Student: The target is a BIG2 domain-containing protein: MAKVELTGVDSGTTTLTVKSASDPTKLDTIDVEVVDTSISTSSVTGLVVGATAEITATIDPELTGATVAWTVSEVDPGDDGYITVVPVAGNDRKATLTGVKEGGGRIQAEVSYNGLKWSDSSRVVVGPKDDPAPQTK

The starting minibinder is: GYTLTADFDDKNNGKFVIGKDKNGNYQVSYTGDYEPSDKDPDVVVDEDNKTVTATVDSDEPADVIAAAKKTILAALEQKEPYTITVIVN

Here is the predicted structure of the unmutated complex.
């Protein structure tokens, strides 16, 4: 008879036991996976109109089989379309930002893993094209 | 009785996946060929033995999975580790 520890703080796998009441030798198990993962998005500063930058989603610890979806969210009033975000081909933990016009908003990464979802976002501002602001990473 | 393994055969290689959302609330998902049914069996928490148990009168996988999900959620509310079990009558 397997025992299951369900604290939810440590990642790992265990099982849940299903028993027959009439025959205690008849049992089965259901696998239980506990995921203790966080997601964070990197900072992007100094992006100007016409330039590109890379933003990274860090999944810690990593989850094999998880996917990342990138979106522009919480756009400042009047700034719709100020930036684009495109996942890097073959590596959805990264995305390319393109500054389209001056504006502000957030870039969100959402991790999906076996029906679970996590998200994080970073504020990203696109400055004027004539701004010589250096890229920091 | 009878074996539940035949009902969870190679077409139900699913598992429960447990994590916390961004607000610290537990997320519990089942990945497999069955959806949890709308059954809502009672769950018994035994603090002396550190167990959470649900009993169902059905061996239908969807009913067993619904009971299992409820026992997991009840166990996650406890401040220490509990053993979880589903009993099929």
């Amino acid at each position: 008879m397997a025992k299951v520890e369900l604290t939810g703080v440590d990642s790992g796998t265990t099982t849940l036991t299903v028993k027959s009441a009439s025959d205690p030798t008849k049992l089965d198990t259901i696998d239980v996976e506990v995921v203790d993962t966080s997601i964070s998005t990197s900072s992007v500063t100094g992006l100007v109109v016409g330039a590109t930058a890379e933003i990274t989603a860090t999944i810690d610890p990593e989850l094999t089989g998880a996917t990342v979806a990138w979106t522009v969210s919480e756009v400042d009033p009047g700034d719709d379309g100020y930036i684009t975000v495109v996942p890097v081909a073959g590596n959805d933990r990264k995305a390319t930002l393109t500054g389209v016009k001056e504006g502000g908003g957030r870039i969100q990464a959402e991790v999906s893993y076996n029906g679970l979802k996590w998200s994080d976002s970073s504020r990203v501002v696109v400055g004027p094209k004539d701004d010589p602001a250096p890229q920091t990473k | 009785g009878y074996t539940l393994t035949a009902d969870f055969d190679d077409k139900n290689n699913g598992k429960f996946v447990i994590g916390k959302d961004k607000n610290g609330n537990y997320q519990v998902s089942y990945t497999g060929d069955y959806e949890p049914s709308d059954k809502d069996p009672d769950v018994v928490v035994d603090e002396d033995n550190k167990t959470v148990t649900a009993t169902v009168d059905s061996d239908e996988p969807a009913d067993v999975i619904a009971a299992a999900k409820k026992t997991i959620l009840a166990a996650l509310e406890q401040k220490e580790p509990y053993t979880i079990t589903v009993i099929v009558n």

Tutor: Every structure and outcome here is a computer prediction rather than a measurement.

Student: The first round changes binder K to N at position 22 and I to V at position 87. K22 grazes target S119, and I87 rests against target A21. What's the likely effect?

Tutor: Likely a gain in binding, so both mutations enter the working design. N22 hydrogen-bonds to the backbone of target I39 and S119, while V87 meets target K19 and A21. The short amide may anchor its loop better than a flexible lysine, though neither mutation is tested alone.

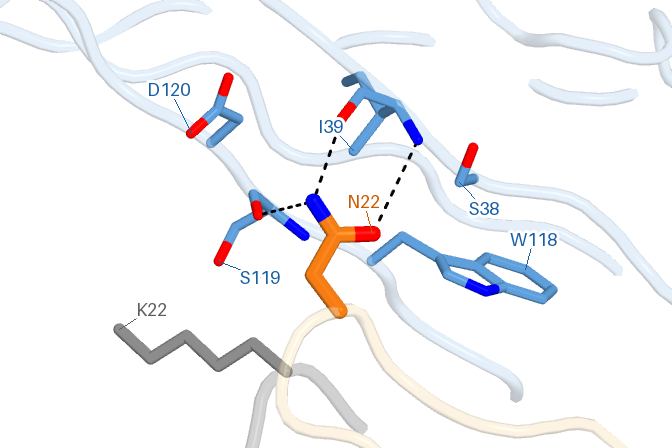
K to N at position 22 near target I39 and S119, with the old side chain gray, the new one orange and target residues blue. The close-ups each come from a single predicted structure, whose polar contacts are dashed; the description keeps to bonds found in a majority of the models.

Student: Next come V to K at position 17 and S to V at position 29. V17 contacts target Y113, N114 and L116; S29 touches target G115 and hydrogen-bonds to the N114 backbone. Verdict?

Tutor: Predicted to be detrimental. K17 forms a salt bridge with target E33, but binder K15 loses its own, so the bridge merely changes hands. The contact with target Y113 also goes, and V29 has no hydroxyl for the hydrogen bond. Either loss could matter.

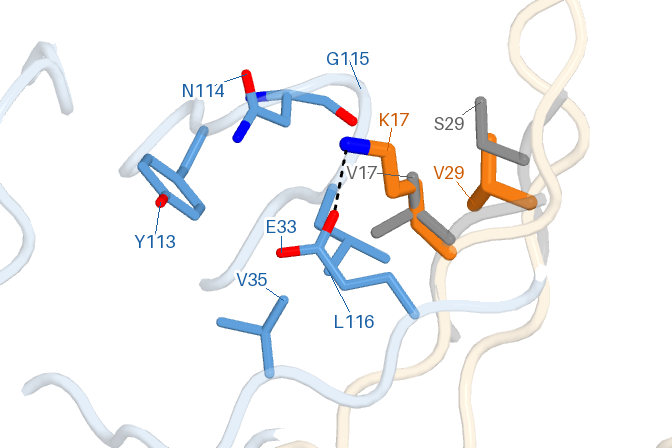
V to K at position 17 and S to V at position 29, near target E33 and Y113 to L116.

Student: Binder Q27 lies against target L116 and hydrogen-bonds to the K117 backbone. Would Q to L at position 27 improve on the working design?

Tutor: No, the prediction is a setback. L27 touches target L116 and W118, but its side chain cannot hydrogen-bond, and binder K20 loses its backbone bond to W118. Extra hydrophobic contact apparently doesn't repay those losses.

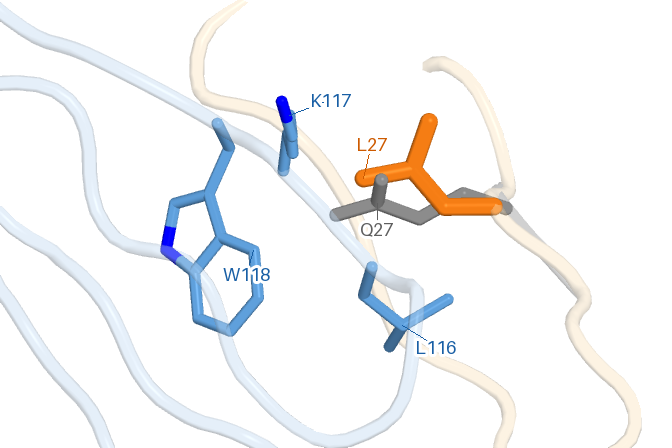
Q to L at position 27, beside target L116, K117 and W118.

Student: Take I to V at position 84, V to Y at position 86 and V to I at position 88. I84 touches target L16, V86 touches target L16 and V18, and the backbones of V86 and V88 pair with target T17, K19 and A21. Gain or loss?

Tutor: A predicted loss. The binder repositions, V84 and Y86 reach target V4, and the backbone bonds at binder positions 86 and 88 disappear. Tyrosine may be too bulky for this strand pairing, but the blame can't be separated.

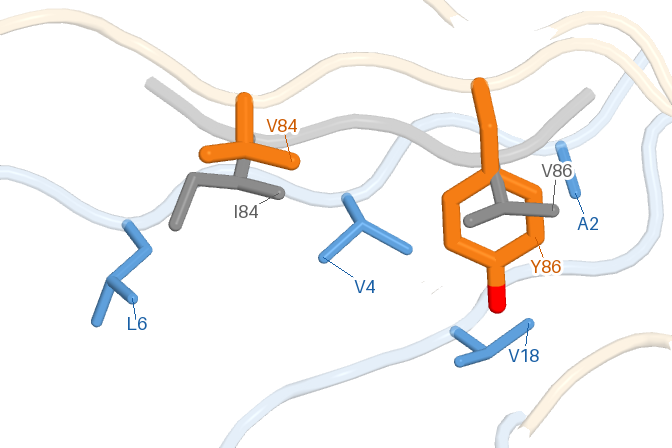
V to Y at position 86 and I to V at position 84 near target V4 and V18, with the old binder overlaid on the new pose.

Student: Binder D9 has no stable contact, while N22 bonds to target I39 and S119. With D to N at position 9 and N to H at position 22, would binding suffer?

Tutor: No, it is expected to hold about steady, and the working design stays. H22 only brushes target S119, but binder N9 and F8 pick up target I30. Those gains may offset the lost bonds.

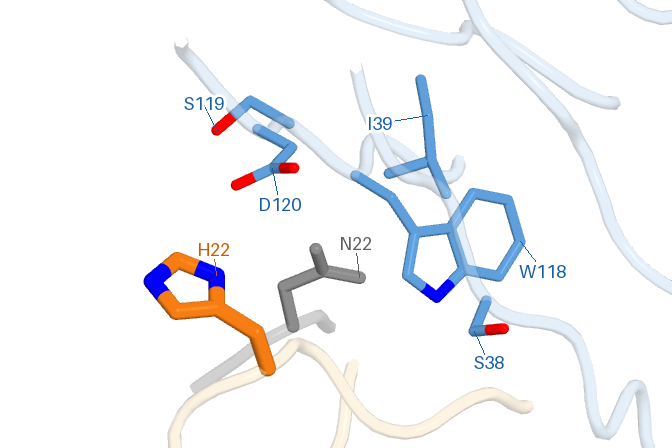
N to H at position 22, near target I39 and S119.

Student: What's the likely effect of D to E at position 9, G to W at position 19 and K to A at position 20? D9 has no regular partner, G19 skims target V35 and L116, and K20 makes a backbone bond to target W118.

Tutor: Likely a large loss in binding. The binder can no longer be placed reliably, so there are no new contacts to read. Tryptophan may not fit where glycine sat, though the other mutations could contribute.

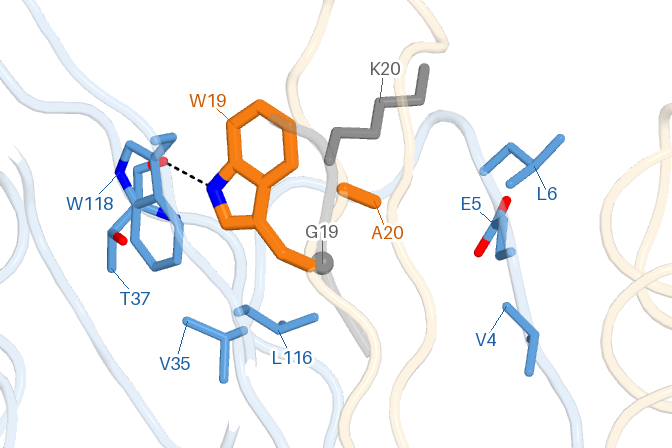
G to W at position 19 and K to A at position 20, with target V35, L116 and W118.

Student: Now V to F at position 17, K to L at position 20 and Y to F at position 26. V17 meets target Y113, N114 and L116, K20 bonds to target W118, and Y26 touches target L6. Verdict?

Tutor: Detrimental, by the prediction. F17 keeps its neighbors and adds target E33, L20 keeps the backbone bond, and F26 has no stable partner. The binder moves, perhaps to accommodate the ring at position 17, but the cause is uncertain.

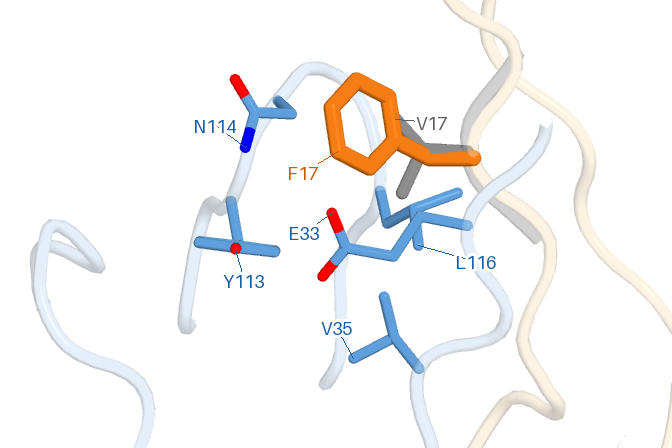
V to F at position 17, among target E33, Y113, N114 and L116.

Student: Binder V28 only grazes target L116. Would V to I at position 28 be an improvement?

Tutor: No, a computed setback. I28 grazes the same residue, while binder L4 loses target V18 and binder A68 loses target L16. The extra methylene may disturb the binder's own packing.

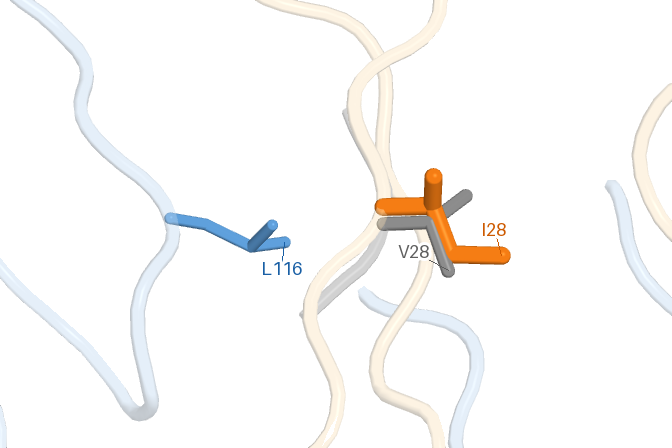
V to I at position 28, near target L116.

Student: Consider Y to Q at position 2 and A to V at position 68. Y2 brushes target K26 and L27, and A68 sits against target L16. Gain or loss?

Tutor: Seemingly a loss in predicted binding. Q2 makes no lasting contact, and V68 hardly reaches target L16. The binder settles differently, gaining hydrogen bonds to target D28 and D31 but losing a backbone bond to T17. Valine may crowd a spot that suits alanine, though it isn't tested alone.

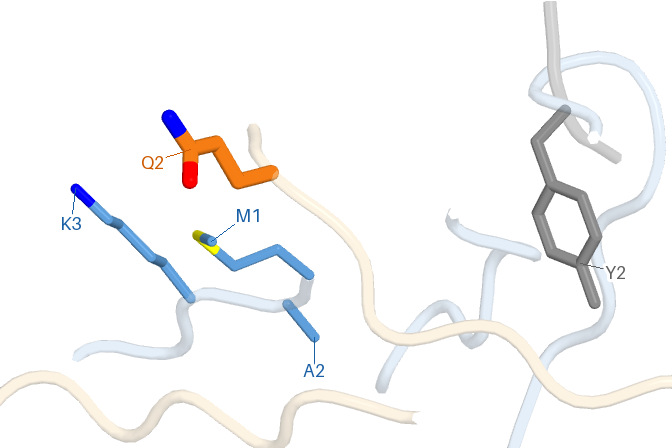
Y to Q at position 2 near target M1, A2 and K3, with the old binder overlaid on the new pose.

Student: Binder K20 has its backbone bond to target W118, and I72 contacts target L16. With K to R at position 20 and I to N at position 72, would binding suffer?

Tutor: No, it is predicted to stay about level, and neither mutation is kept. R20 retains the backbone bond, while N72 only skims target L16 and V32. Binder F8 gains target V18 and binder N12 bonds to the target T29 backbone, possibly compensating.

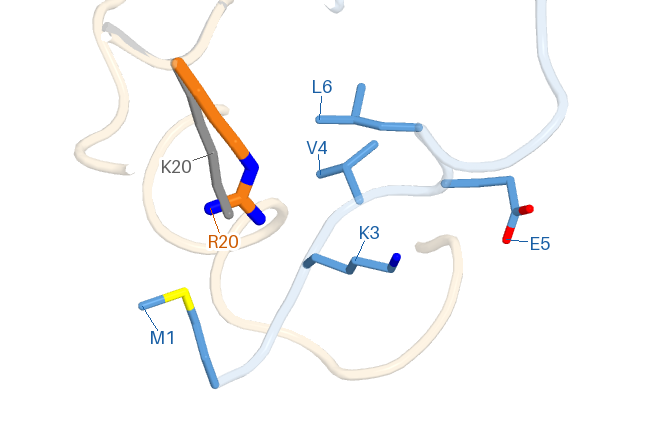
K to R at position 20, with target M1 and K3 to L6.

Student: What's the likely effect of Y to I at position 2 and L to K at position 76? Y2 lightly touches target K26 and L27, and L76 lightly touches target V4.

Tutor: Likely a loss in binding. I2 finds no partner, K76 grazes target G115, and the binder shifts. Binder D59 gains a salt bridge to target K26, but binder A68 and I72 leave target L16. That lost hydrophobic packing may outweigh the bridge.

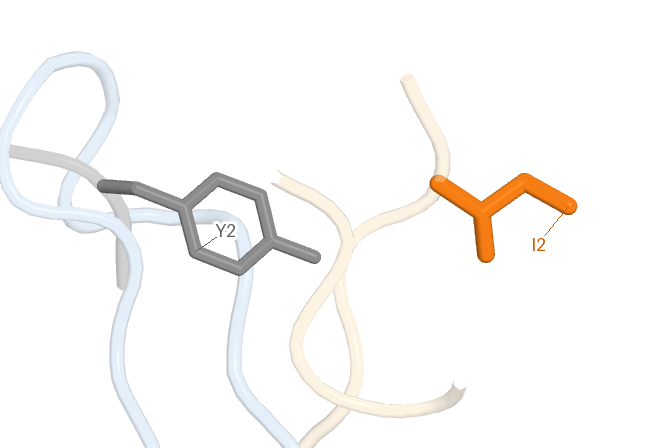
Y to I at position 2, with the old binder overlaid on the new pose and no target residue close enough to draw.

Student: Binder S29 bonds to the target N114 backbone and touches G115. Verdict on S to G at position 29?

Tutor: Computed to be detrimental. G29 only brushes that target loop, the binder moves, and binder N22 loses its bond to target I39. Glycine, like valine earlier, lacks the hydroxyl, which suggests that serine's hydrogen bond helps hold the binder in place.

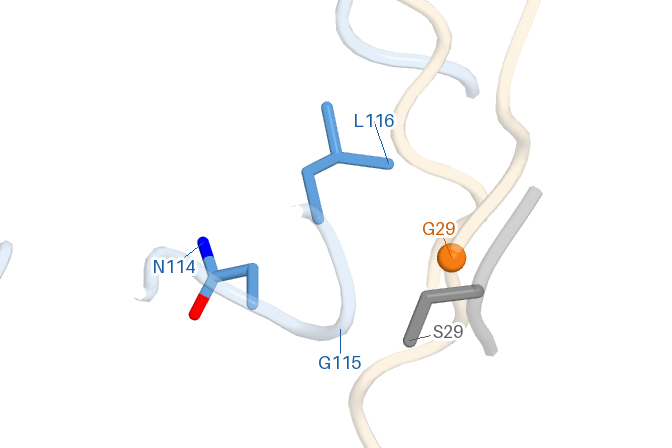
S to G at position 29, beside target N114, G115 and L116.

Student: Binder G1 has no consistent target contact. Would G to V at position 1 improve things?

Tutor: No, a predicted setback. V1 has no such contact either, yet the binder shifts and loses packing against target L16, V18 and V32. The local contacts don't explain why.

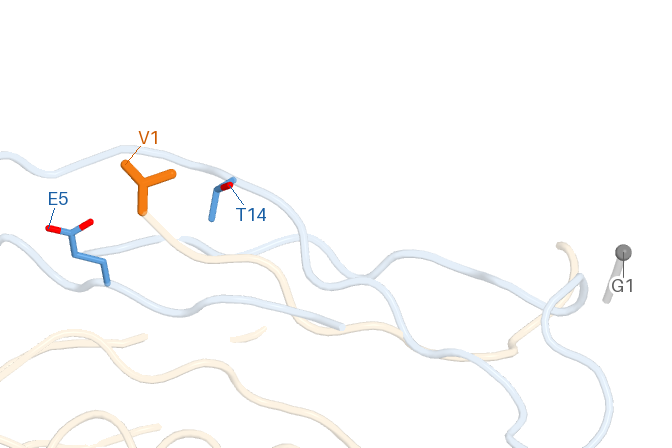
G to V at position 1 with target E5 and T14, the old binder overlaid on the new pose.

Student: Binder N22 bonds to the backbone of target I39 and S119. Is N to Q at position 22 a gain or a loss?

Tutor: A loss, as modelled. Q22 bonds to target S119 but not I39, and binder L4 loses target V18. The longer amide probably fits less well. Histidine also gave up the I39 bond, with little net change, but it came with a second mutation.

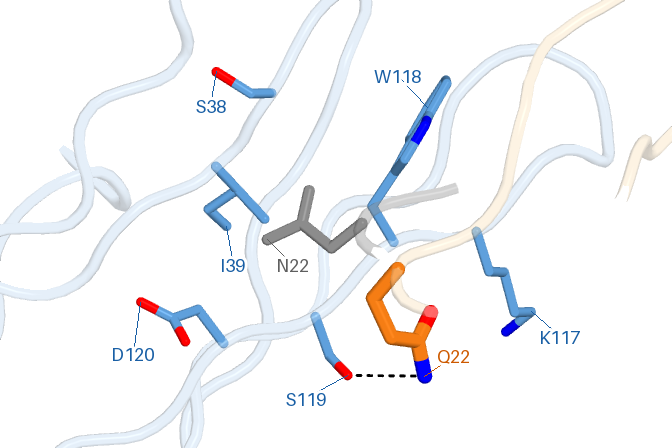
N to Q at position 22, near target I39 and S119.

Student: Suppose F to L at position 16 and N to R at position 22. F16 lies against target I30 and V32 and pairs its backbone with D31 and E33; N22 bonds to target I39 and S119. Would binding suffer?

Tutor: Yes, predicted binding suffers badly, and no dependable placement emerges. Leucine may underfill the hydrophobic patch, arginine may be too long for its site, or both.

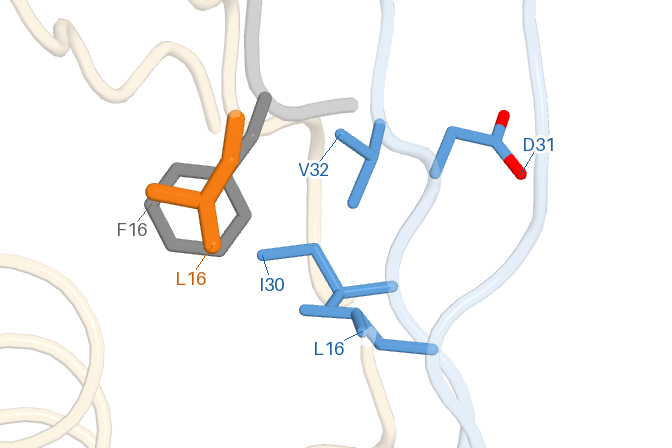
F to L at position 16, among target L16, I30, D31 and V32.

Student: Binder I18 contacts target V32 and V34, with backbone bonds to E33 and V35. What's the likely effect of I to V at position 18?

Tutor: Likely a gain in binding, and it joins the working design. Binder V18 keeps the backbone bonds but loses the side-chain packing, while binder F8 gains target I30 and binder D9 gains target D28. A smaller side chain that still favors strands may let the neighboring loop settle closer.

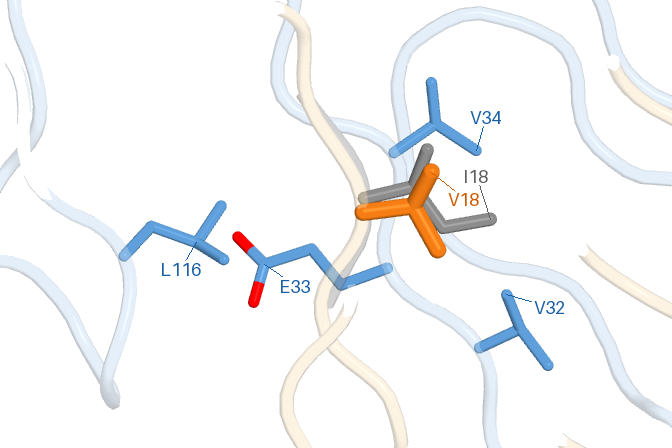
I to V at position 18, beside target V32, E33 and V34.

Student: Then D to S at position 10, Y to Q at position 26 and T to S at position 71. D10 has no stable contact, Y26 now grazes target K3, and T71 grazes target L16. Verdict?

Tutor: Predicted to be beneficial, so all three carry forward. S10 touches and hydrogen-bonds to target D31, Q26 and S71 have no steady partners, and binder V18 gains contact with target V32. Replacing a negative charge with a hydroxyl near an aspartate plausibly helps, though that mutation isn't isolated.

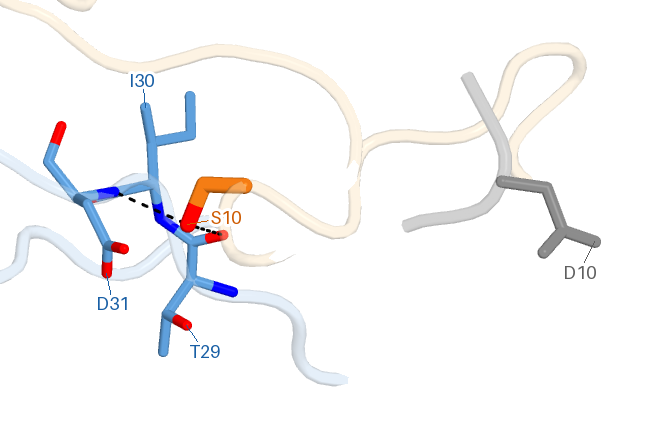
D to S at position 10 near target T29, I30 and D31, with the old binder overlaid on the new pose.

Student: Would D to E at position 21, P to E at position 81 and Y to W at position 82 be an improvement? D21 skims target K117 and W118, P81 rests on target K3, and Y82 brushes it.

Tutor: No, the prediction is a setback. E21 changes little, and W82 adds backbone bonding with target V4. However, E81 sits near the like charge of target E5, and binder V18 loses target V32 and V34. Repulsion and lost packing may outweigh the new bond.

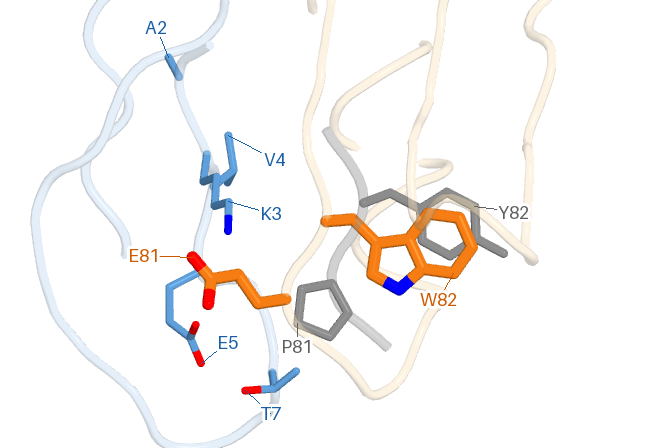
P to E at position 81 and Y to W at position 82, near target K3, V4 and E5.

Student: Which design comes out best overall?

Tutor: The one carrying S10, V18, N22, Q26, S71 and V87, which is predicted to bind far better than the start: GYTLTADFDSKNNGKFVVGKDNNGNQQVSYTGDYEPSDKDPDVVVDEDNKTVTATVDSDEPADVIAAAKKSILAALEQKEPYTITVVVN

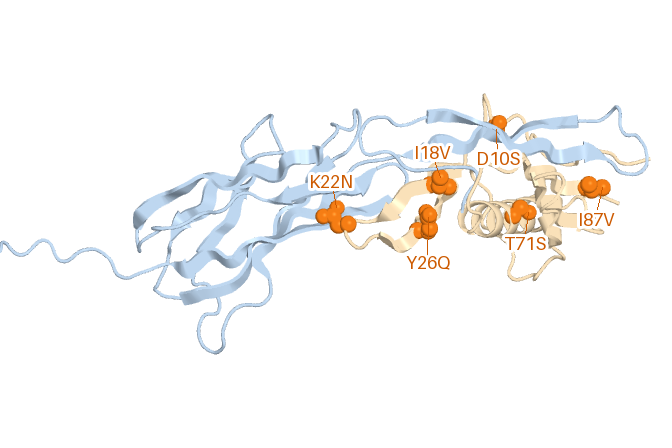
The final complex, with the target pale blue, the binder pale orange and side chains that differ from the start as orange spheres.

Student: So what does this target want from a binder?

Tutor: The predictions favor backbone pairing along two target strands. Binder F16 and V18 pair with target D31, E33 and V35, while binder I84, V86 and V88 pair with target T17, K19 and A21. The favored side chains there are hydrophobic: an aromatic at position 16 against target L16, I30 and V32, and compact valines at 17, 18 and 86 to 88. Binder V64, A68 and I72 cover target V18 and L16.

Around these, the predictions favor well-placed polar groups: binder Q27 and S29 for the backbone of target K117 and N114, N22 for target I39 and S119, S10 for target D31, and K15 for target E33.

They disfavor removing the polar groups at binder positions 27 and 29, lengthening the side chains at 22 and 28, and valine at position 1. On weaker evidence from combined mutations, they also argue against extra bulk at 17, 19, 68 and 86, shrinking binder F16, and placing an acid beside target E5.